Nanobody design against a Pseudomonas profilin

The target was a profilin from Pseudomonas, possibly one domain of a larger protein. The site of interest lay where the two ends of its chain came together.

Target sequence: MSWQAYVDNNLVGTGFVSQGAILGLDGSTWASSPGLCIAPDQIKPVADGLAGILDLGELLKKGLTVNFKKYLVVSPPDSKIITGRGYGDGIVITKTKHSIIVGFHYDSMAPGKCASAVEKLADELIELGY

Starting nanobody (VHH, 124 residues): QVQLVESGGGLVQAGGSLKVSCAASGRTFSDLNFAWFRQAPGKEREFVSGINWLGSTHYADSVKGRFTISRDNTKNTVSLQMDSLKPEDTAVYYCAANDPDKVHIYEPEYLEYWGQGTQVTVSS

The predicted pose of the binder on its target:
């Protein structure tokens, strides 16, 4: 099963994720839904914050820019999964040992189900050594 | 196009040690995921150990603590050091590999490249 198949099947294919991506901890894209442009500068600080390398406090205060859109962080500061609310959509971000998983959802989708899909994929990748 | 050649199989006493190696050619070695599988007579091929392109290692429960997988990028080899060998470890040992865009290495149907195997026999 390829990285793109995990994005297509285990994120988007759930019906609770509109677009998704899997990236390396350096921010390089391993796979993504068509039309996403997630730059390393946008995502690496989030992964570093989740890993405890950077203080998440400034990130939570300023919000996120991902795919050239702004998201207000709505998750607790001690969460292993970051959730954010944008205009017309939401974002979910978590990390594994070696990767970052990003899921987006429309306002009409359940944010909790998007987060569960992202978390389930993260758990599977961790078990596979990622 | 990846070619895999195993070596180092042989006969060993129970409790002994043996190292099998897998030489890879035809592609950049450091990009590949590797796994060792084994097949005893009358049994299905089973996962033994794996090492992905990021260097993360994995072991079947039956070999944890006894077997050690490693890779040497200067020699383009993957090795399996097998300590405290048991008669139940007797099998043909296969080296297998995937491209880095493939994730799963724990089931035979997910591996793209295979060696011919090397026999390991552990006597009582």
């Amino acid at each position: 099963m390829s990285w793109q198949a995990y994005v297509d099947n285990n994120l988007v294919g759930t019906g609770f994720v509109s677009q998704g991506a899997i990236l390396g901890l350096d921010g390089s894209t391993w796979a993504s839904s068509p039309g996403l442009c997630i730059a390393p500068d946008q995502i690496k600080p989030v992964a570093d914050g989740l890993a405890g390398i950077l203080d998440l406090g400034e990130l939570l205060k300023k919000g996120l820019t991902v795919n050239f859109k702004k998201y207000l962080v709505v998750s607790p500061p001690d969460s292993k999964i970051i959730t954010g609310r944008g205009y017309g959509d939401g974002i979910v971000i978590t990390k594994t040992k070696h990767s970052i998983i990003v899921g987006f959802h429309y306002d009409s989708m359940a944010p909790g189900k998007c987060a569960s899909a992202v978390e389930k994929l993260a758990d599977e990748l961790i078990e596979l050594g990622y | 196009q990846v070619q895999l050649v195993e070596s180092g199989g042989g006969l060993v006493q129970a409790g002994g040690s043996l190292k099998v190696s897998c030489a890879a050619s035809g592609r950049t070695f450091s990009d590949l995921n590797f796994a060792w599988f084994r097949q005893a007579p009358g049994k299905e091929r089973e996962f033994v150990s794996g090492i992905n392109w990021l260097g993360s290692t994995h072991y079947a429960d039956s070999v944890k603590g006894r077997f050690t997988i490693s890779r040497d990028n200067t020699k383009n080899t993957v090795s399996l050091q097998m300590d405290s060998l048991k008669p139940e470890d007797t099998a043909v040992y296969y080296c297998a590999a995937n491209d880095p865009d493939k994730v799963h290495i724990y089931e035979p149907e997910y591996l793209e490249y295979w060696g011919q195997g090397t026999q390991v026999t552990v006597s009582s």

On the target, the site comprised Met1, Ser2 and the helical Trp3 and Tyr6 at the N-terminus, and the helical Glu127 and Leu128 followed by Gly129 and Tyr130 at the C-terminus. Trp30 on a strand and His98 in a loop completed it. Residues were numbered sequentially along each chain, with no antibody numbering scheme.

Every structure here, and every gain or loss in binding, was a computational estimate rather than a measurement. Each variant was built on the best design so far, called the current lead, and compared with it. The first lead was the starting nanobody, which could not be placed on the target with confidence.

1. The binder with W53F and S56R in CDR2 and Y106V and Y110P in CDR3 was predicted to underperform the current lead. The replacements shrank or removed three aromatic side chains and added a positive charge. Neither sequence had a reliable binding pose, so no contact could explain the drop.

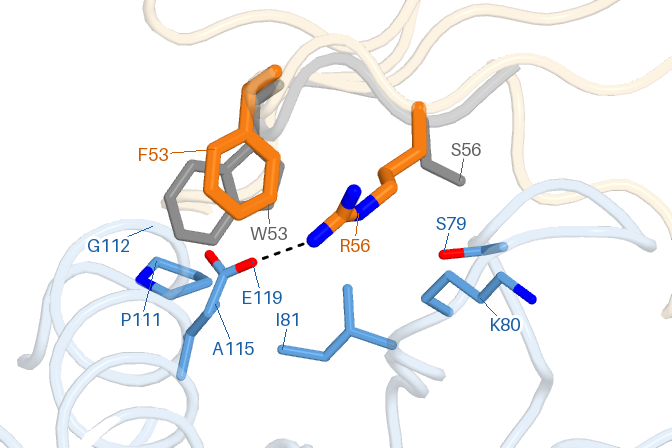
W53F and S56R near target Lys80, Ile81 and Glu119, with the old binder laid onto the new pose, old side chains in gray, new ones in orange and target residues in blue. In every panel, a dashed line is a polar contact in that particular model; the text counts only contacts that most of the models share.

2. In the calculations, L54M and S56K in CDR2 with D101L and Y106T in CDR3 appeared to compromise binding. Gaining a lysine and losing an aspartate made the loops more positive, but the binder's position stayed uncertain and the cause could not be traced.

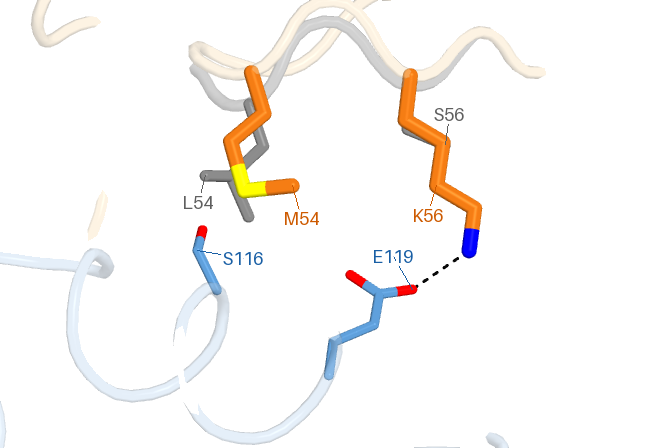
L54M and S56K near target Ser116 and Glu119, with the old binder laid onto the new pose.

3. The H104I, Y110I variant was set against the current lead, and its computed binding was inferior. Two CDR3 rings capable of hydrogen bonding became branched hydrocarbon side chains. The more hydrophobic loop found no dependable place on the target.

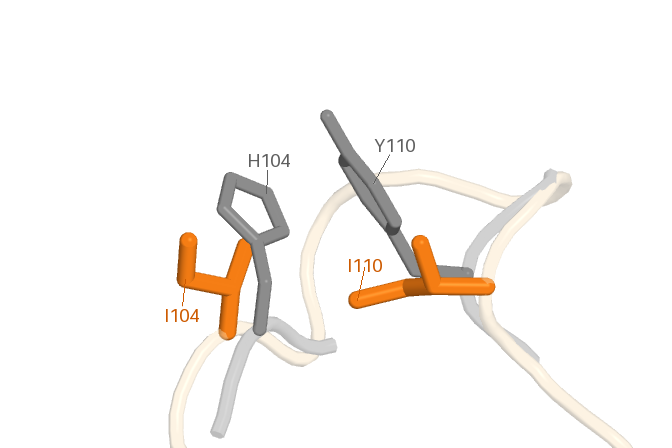
H104I and Y110I, with the old binder laid onto the new pose and no target residue close enough to draw.

4. The variant with W53I in CDR2 and D101S, V103L and Y106M in CDR3 was expected to bind more weakly than the current lead. It gave up two aromatic rings and a negative charge, mostly for aliphatic side chains. Again there were no trustworthy contacts to compare.

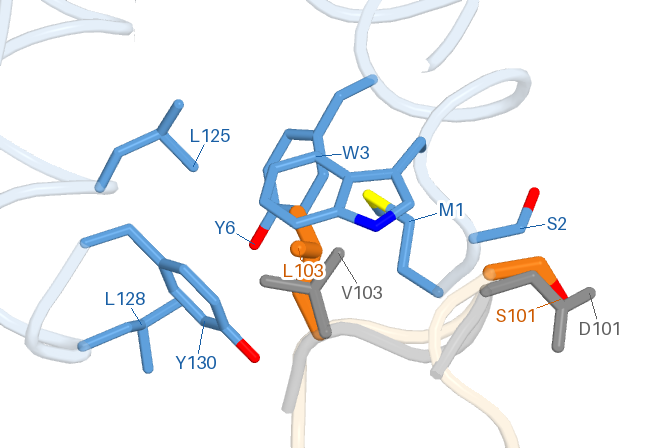
V103L and D101S near target Met1, Trp3, Tyr6, Leu128 and Tyr130.

5. The sequence containing P108K bound the target more loosely in the model. Replacing this CDR3 proline would have freed the backbone and added a positive charge, but it brought no well-defined interface.

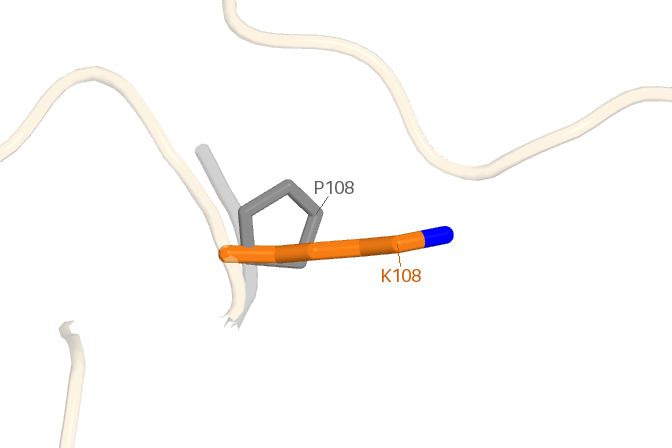
P108K, with the old binder laid onto the new pose and no target residue within drawing range.

6. For the variant with N52A, L54F and S56G in CDR2 and D101N in CDR3, predicted affinity was lower than the current lead's. CDR2 lost two small polar side chains and gained a ring, while CDR3 lost a charge. With the pose still unresolved, none of these could be singled out.

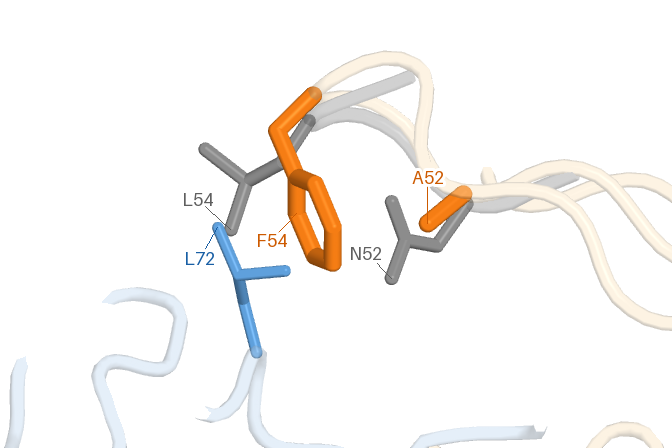
L54F and N52A near target Leu72, with the old binder laid onto the new pose.

7. The binder with N33E was predicted to underperform the current lead. A neutral CDR1 amide became a longer, negatively charged side chain. The loss belonged to this one replacement, though no credible pose was available to explain it.

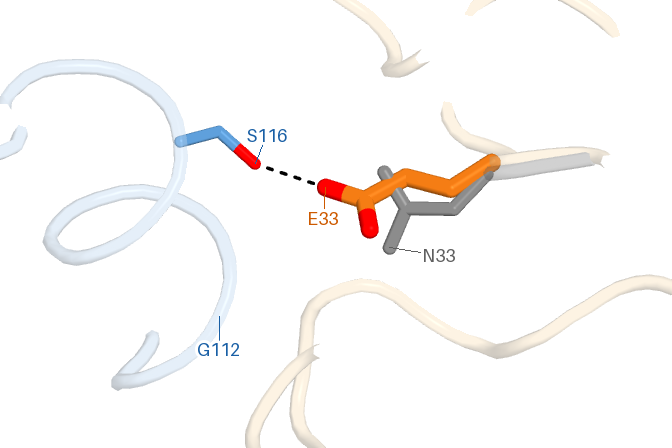
N33E near target Gly112 and Ser116, with the old binder laid onto the new pose.

8. According to the modelling, L54S in CDR2 with Y106R in CDR3 appeared to weaken binding. Both exchanged a largely hydrophobic side chain for a polar or charged one. The placement remained too uncertain to interpret, and the starting nanobody stayed the lead.

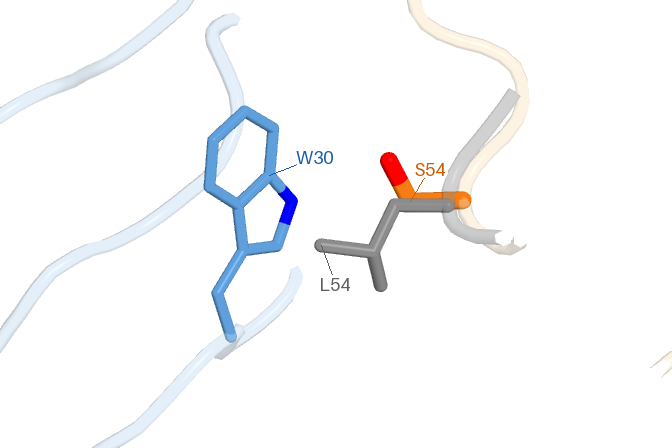
L54S near target Trp30, with the old binder laid onto the new pose.

9. The P100L variant was set against the current lead, and its computed binding was far superior. The binder now had a confident pose, in which the backbone of CDR3 Leu100 hydrogen-bonded to target Trp3. Nearby, binder Val103 made a backbone-to-backbone hydrogen bond with target Met1 and packed against Trp3, Tyr6, Leu128 and Tyr130. Binder Asn52 and Ser56 hydrogen-bonded to the backbone of target Gly129, and binder Tyr106 to that of Leu128. Proline restricts the backbone and lacks an amide hydrogen, so its removal probably let CDR3 fit against the target's N-terminus; the leucine side chain itself had no evident packing role. P100L was carried forward.

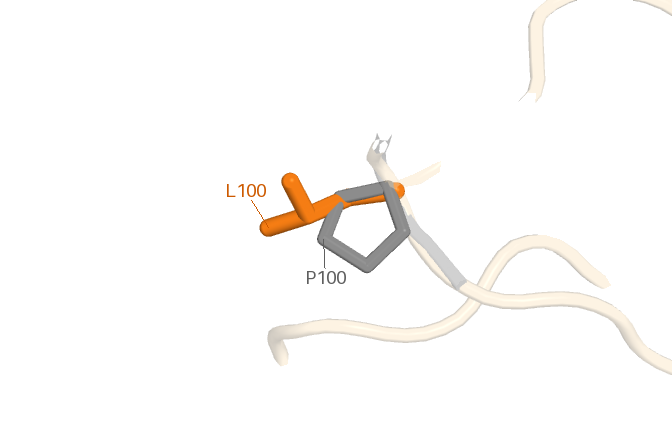
P100L, with no target residue near enough to be drawn.

10. The variant with S56Q in CDR2 and L100F, K102D and V103P in CDR3 was expected to bind far more weakly than the current lead. It no longer had a reliable pose. In the lead, binder Ser56 had fitted against target Gly129, Lys102 had only grazed Met1, Ser2 and Tyr130, and Leu100 and Val103 had held the target's N-terminus. A longer side chain at 56, a ring at 100, a reversed charge at 102 or a stiffer backbone at 103 might each have interfered, and their effects could not be separated.

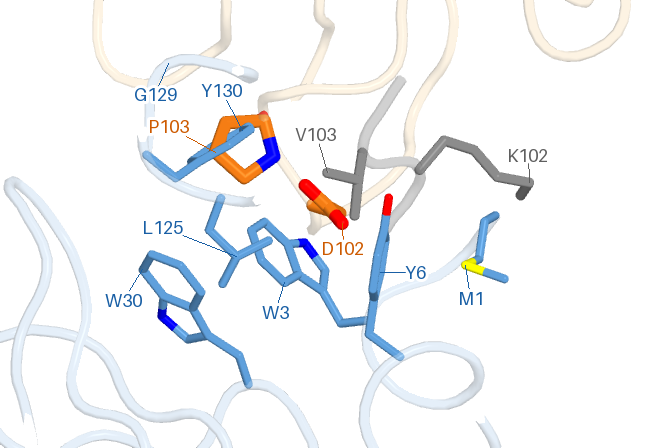
V103P and K102D near target Met1, Trp3, Tyr6 and Tyr130, with the variant laid onto the earlier pose.

11. The sequence containing N52S and H58N in CDR2 and L100F and Y106D in CDR3 bound much more loosely in the model. Its pose became uncertain. Binder Asn52 had hydrogen-bonded to target Gly129 and packed against Tyr130, which a shorter serine might not manage, whereas His58 had made only glancing contact. Aspartate at 106 would have put a charge where a tyrosine ring had covered the hydrophobic target Leu128. Phe100 had now featured in two large losses, but never alone.

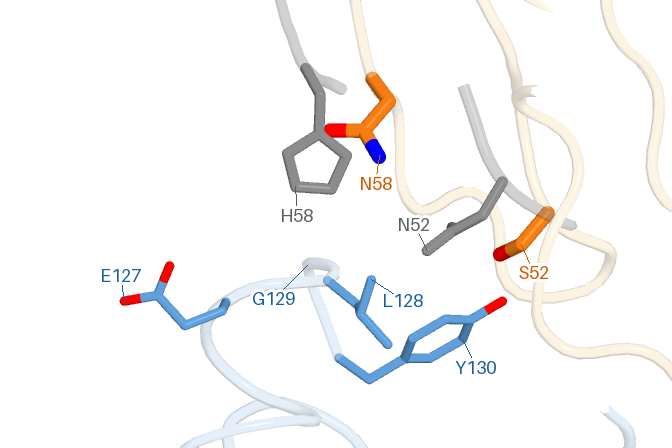
N52S and H58N near target Glu127, Leu128, Gly129 and Tyr130.

12. For the L100K, V103P variant, predicted affinity was far higher than the current lead's. Binder Lys100 kept the backbone hydrogen bond to target Trp3, suggesting that this position did not need a hydrophobic side chain. Binder Pro103 gave up valine's hydrogen bond to Met1 and its contact with Leu128, but still packed against target Trp3, Tyr6 and Tyr130 and added Ser2. Proline rings sit well on aromatic faces and can hold a loop in shape, which may have helped here. Neither replacement could be credited alone, and Pro103 had also been part of variant 10. Both were carried forward.

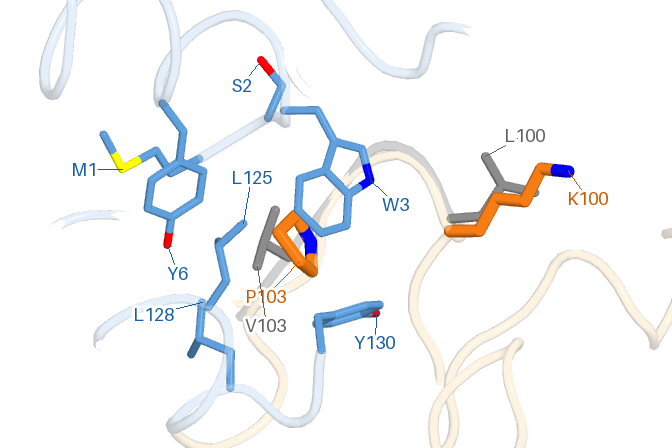
V103P and L100K near target Ser2, Trp3, Tyr6 and Tyr130.

13. The binder with N52P and L54Y in CDR2 and P103V and Y106D in CDR3 was predicted to underperform the current lead by a wide margin. No dependable pose remained. Proline at 52 removed the amide side chain from beside target Gly129, and aspartate again replaced the ring lying on target Leu128. Tyr54 altered a residue that had packed against target Trp30, His98 and Tyr130. Valine at 103 had been compatible with a confident pose in variant 9, so that reversion seemed unlikely to be the whole cause.

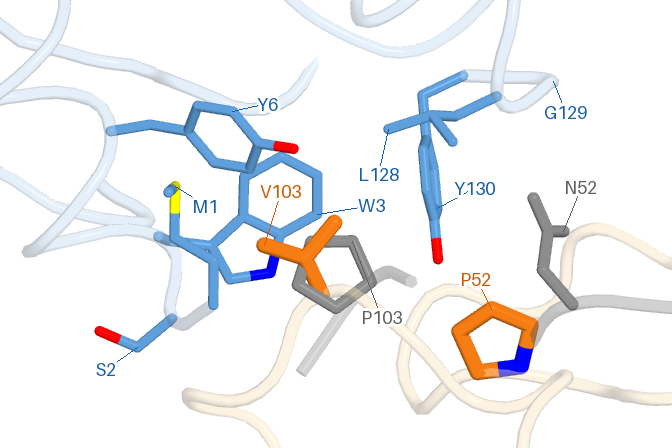
P103V and N52P near target Trp3, Tyr6, Gly129 and Tyr130.

14. In the calculations, N52E appeared to compromise binding severely. This single CDR2 replacement was enough to leave the pose undefined. Binder Asn52 had hydrogen-bonded to the backbone of target Gly129 and rested against Tyr130. Glutamate is longer, cannot donate a hydrogen bond when charged, and would have sat near the target's acidic C-terminal end. A need for asparagine's particular reach and hydrogen bonding would also fit the losses of the variants with serine or proline here.

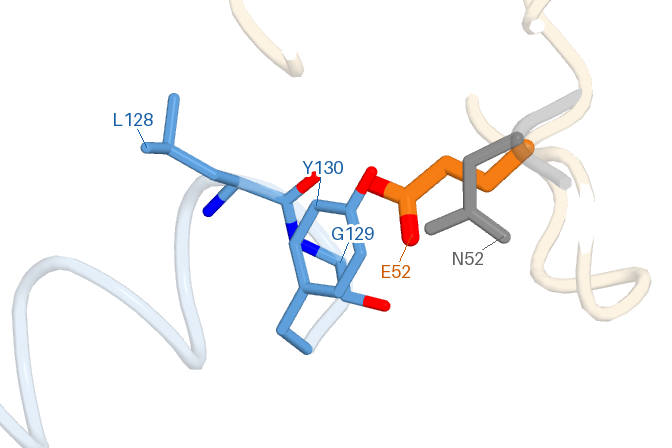
N52E near target Leu128, Gly129 and Tyr130, with the variant laid onto the earlier pose.

15. The variant with S56G in CDR2 and P103L, Y106F and Y110M in CDR3 was set against the current lead, and its computed binding was far inferior. Binder Gly56 lost serine's hydrogen bond and most of its contact with target Gly129. Phe106 still packed against target Leu128 but, lacking the hydroxyl, made no hydrogen bond to it, and position 110 had no steady contact before or after. Leu103 kept proline's partners, added Leu128 and restored the backbone bond to Met1. Elsewhere, binder His58 gained packing on target Leu128 and His104 a hydrogen bond to Tyr6, while Asp101 lost its backbone-to-backbone bond with Trp3. The larger residue at 103 may have shifted CDR3, and the new contacts evidently did not make up for what was lost.

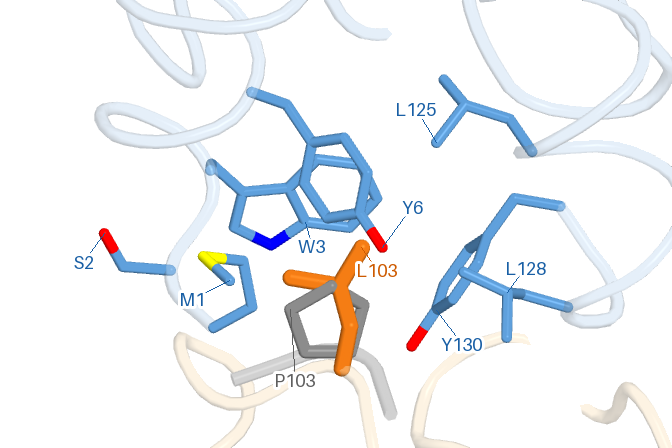
P103L near target Met1, Ser2, Trp3, Tyr6, Leu128 and Tyr130.

16. The variant with W53L and L54Y in CDR2 and Y106L and E107K in CDR3 was expected to bind more strongly than the current lead. Binder Leu53 and Tyr54 both lost contact with target Trp30 but stayed on Tyr130, and Tyr54 also kept His98. Leu106 packed against target Leu128 without tyrosine's hydrogen bond, and position 107 stayed free of steady contact. Elsewhere, binder His58 gained a hydrogen bond to the target Glu127 backbone and packing on Leu128, and Tyr110 reached Met1. Binder Ser56 lost its hydrogen bond to Gly129, Asn52 its packing on Tyr130, and Pro103 its contact with Ser2. The binder seemed to have resettled around the target's C-terminal helix, though these mixed changes did not identify the source of the gain. Since the hydrogen bonds at 56 and 106 proved dispensable here, their loss probably did not by itself explain variant 15. All four replacements were carried forward.

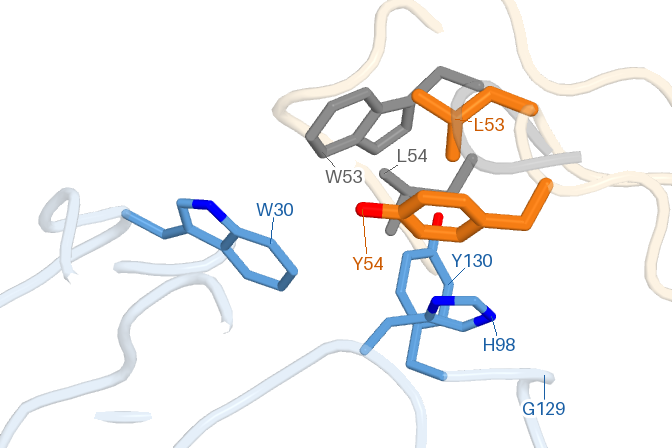
L54Y and W53L near target Trp30, His98, Gly129 and Tyr130.

17. The sequence containing N52P, L53I and H58Y in CDR2 and D101T in CDR3 bound far more loosely in the model. It could not be placed with confidence. In the lead, binder Asn52 and His58 had hydrogen-bonded to the backbones of target Gly129 and Glu127, Leu53 had packed against Tyr130, and Asp101 had paired its backbone with that of Trp3. Given variant 14, losing Asn52 was a likely contributor, but the bulkier Tyr58 and the branched Ile53 and Thr101 could also have disturbed the fit.

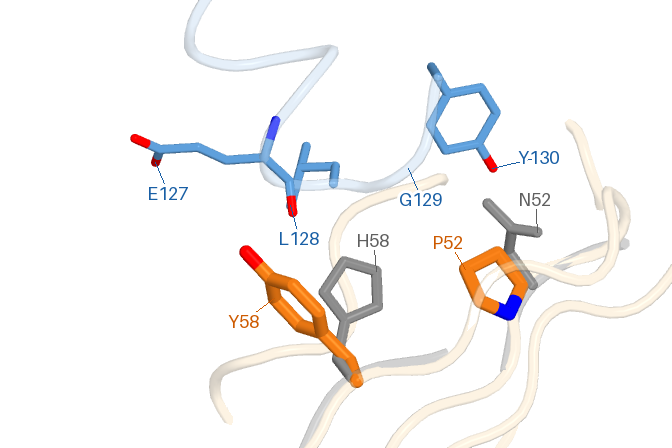
H58Y and N52P near target Glu127, Leu128, Gly129 and Tyr130, with the variant laid onto the earlier pose.

The best design overall was variant 16, which differed from the start by W53L, L54Y, P100K, V103P, Y106L and E107K. It had a confident modelled interface and was predicted to bind far better than the starting nanobody.

Final sequence: QVQLVESGGGLVQAGGSLKVSCAASGRTFSDLNFAWFRQAPGKEREFVSGINLYGSTHYADSVKGRFTISRDNTKNTVSLQMDSLKPEDTAVYYCAANDKDKPHILKPEYLEYWGQGTQVTVSS

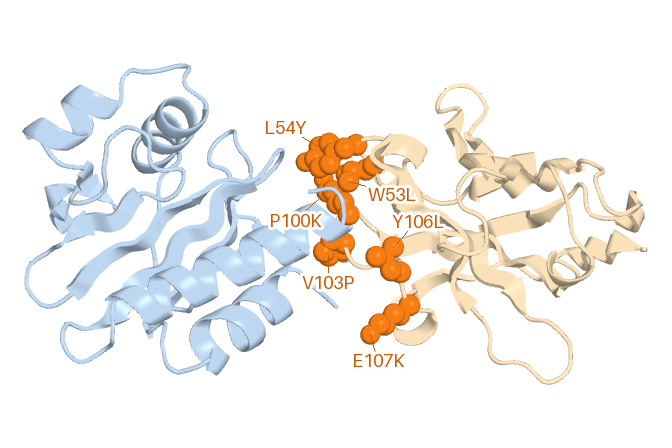
The final complex, with the target in pale blue, the binder in pale orange and the side chains that differ from the start as orange spheres.

The predictions favored a binder that held both ends of the target chain at once. At the target's N-terminus, binder positions 100 and 101 made backbone hydrogen bonds to Trp3, with leucine or lysine accepted at 100. A compact nonpolar residue at binder position 103, proline in the best designs, sat against target Trp3, Tyr6 and Tyr130. Binder Lys102 and Tyr110 added packing on target Ser2 and Met1.

At the C-terminus, the models favored neutral polar side chains facing the target backbone: binder Asn52 to Gly129 and His58 to Glu127, with the small Ser56 resting on Gly129. Target Tyr130 took a hydrogen bond from binder Asn33 and hydrophobic packing from Leu53 and Tyr54, the latter also reaching His98. Target Leu128 was covered by binder His58, His104 and a hydrophobic residue at 106. Packing on target Trp30 was not required.

The clearest things to avoid, each shown by a single replacement, were proline at binder position 100 and glutamate at 52. Glutamate at 33 and lysine at 108 were also predicted to hurt, though only in a binder with no settled pose. Serine or proline at 52, phenylalanine at 100, leucine at 103 and aspartate at 106 appeared only in combinations that fared poorly, so the case against each was less certain.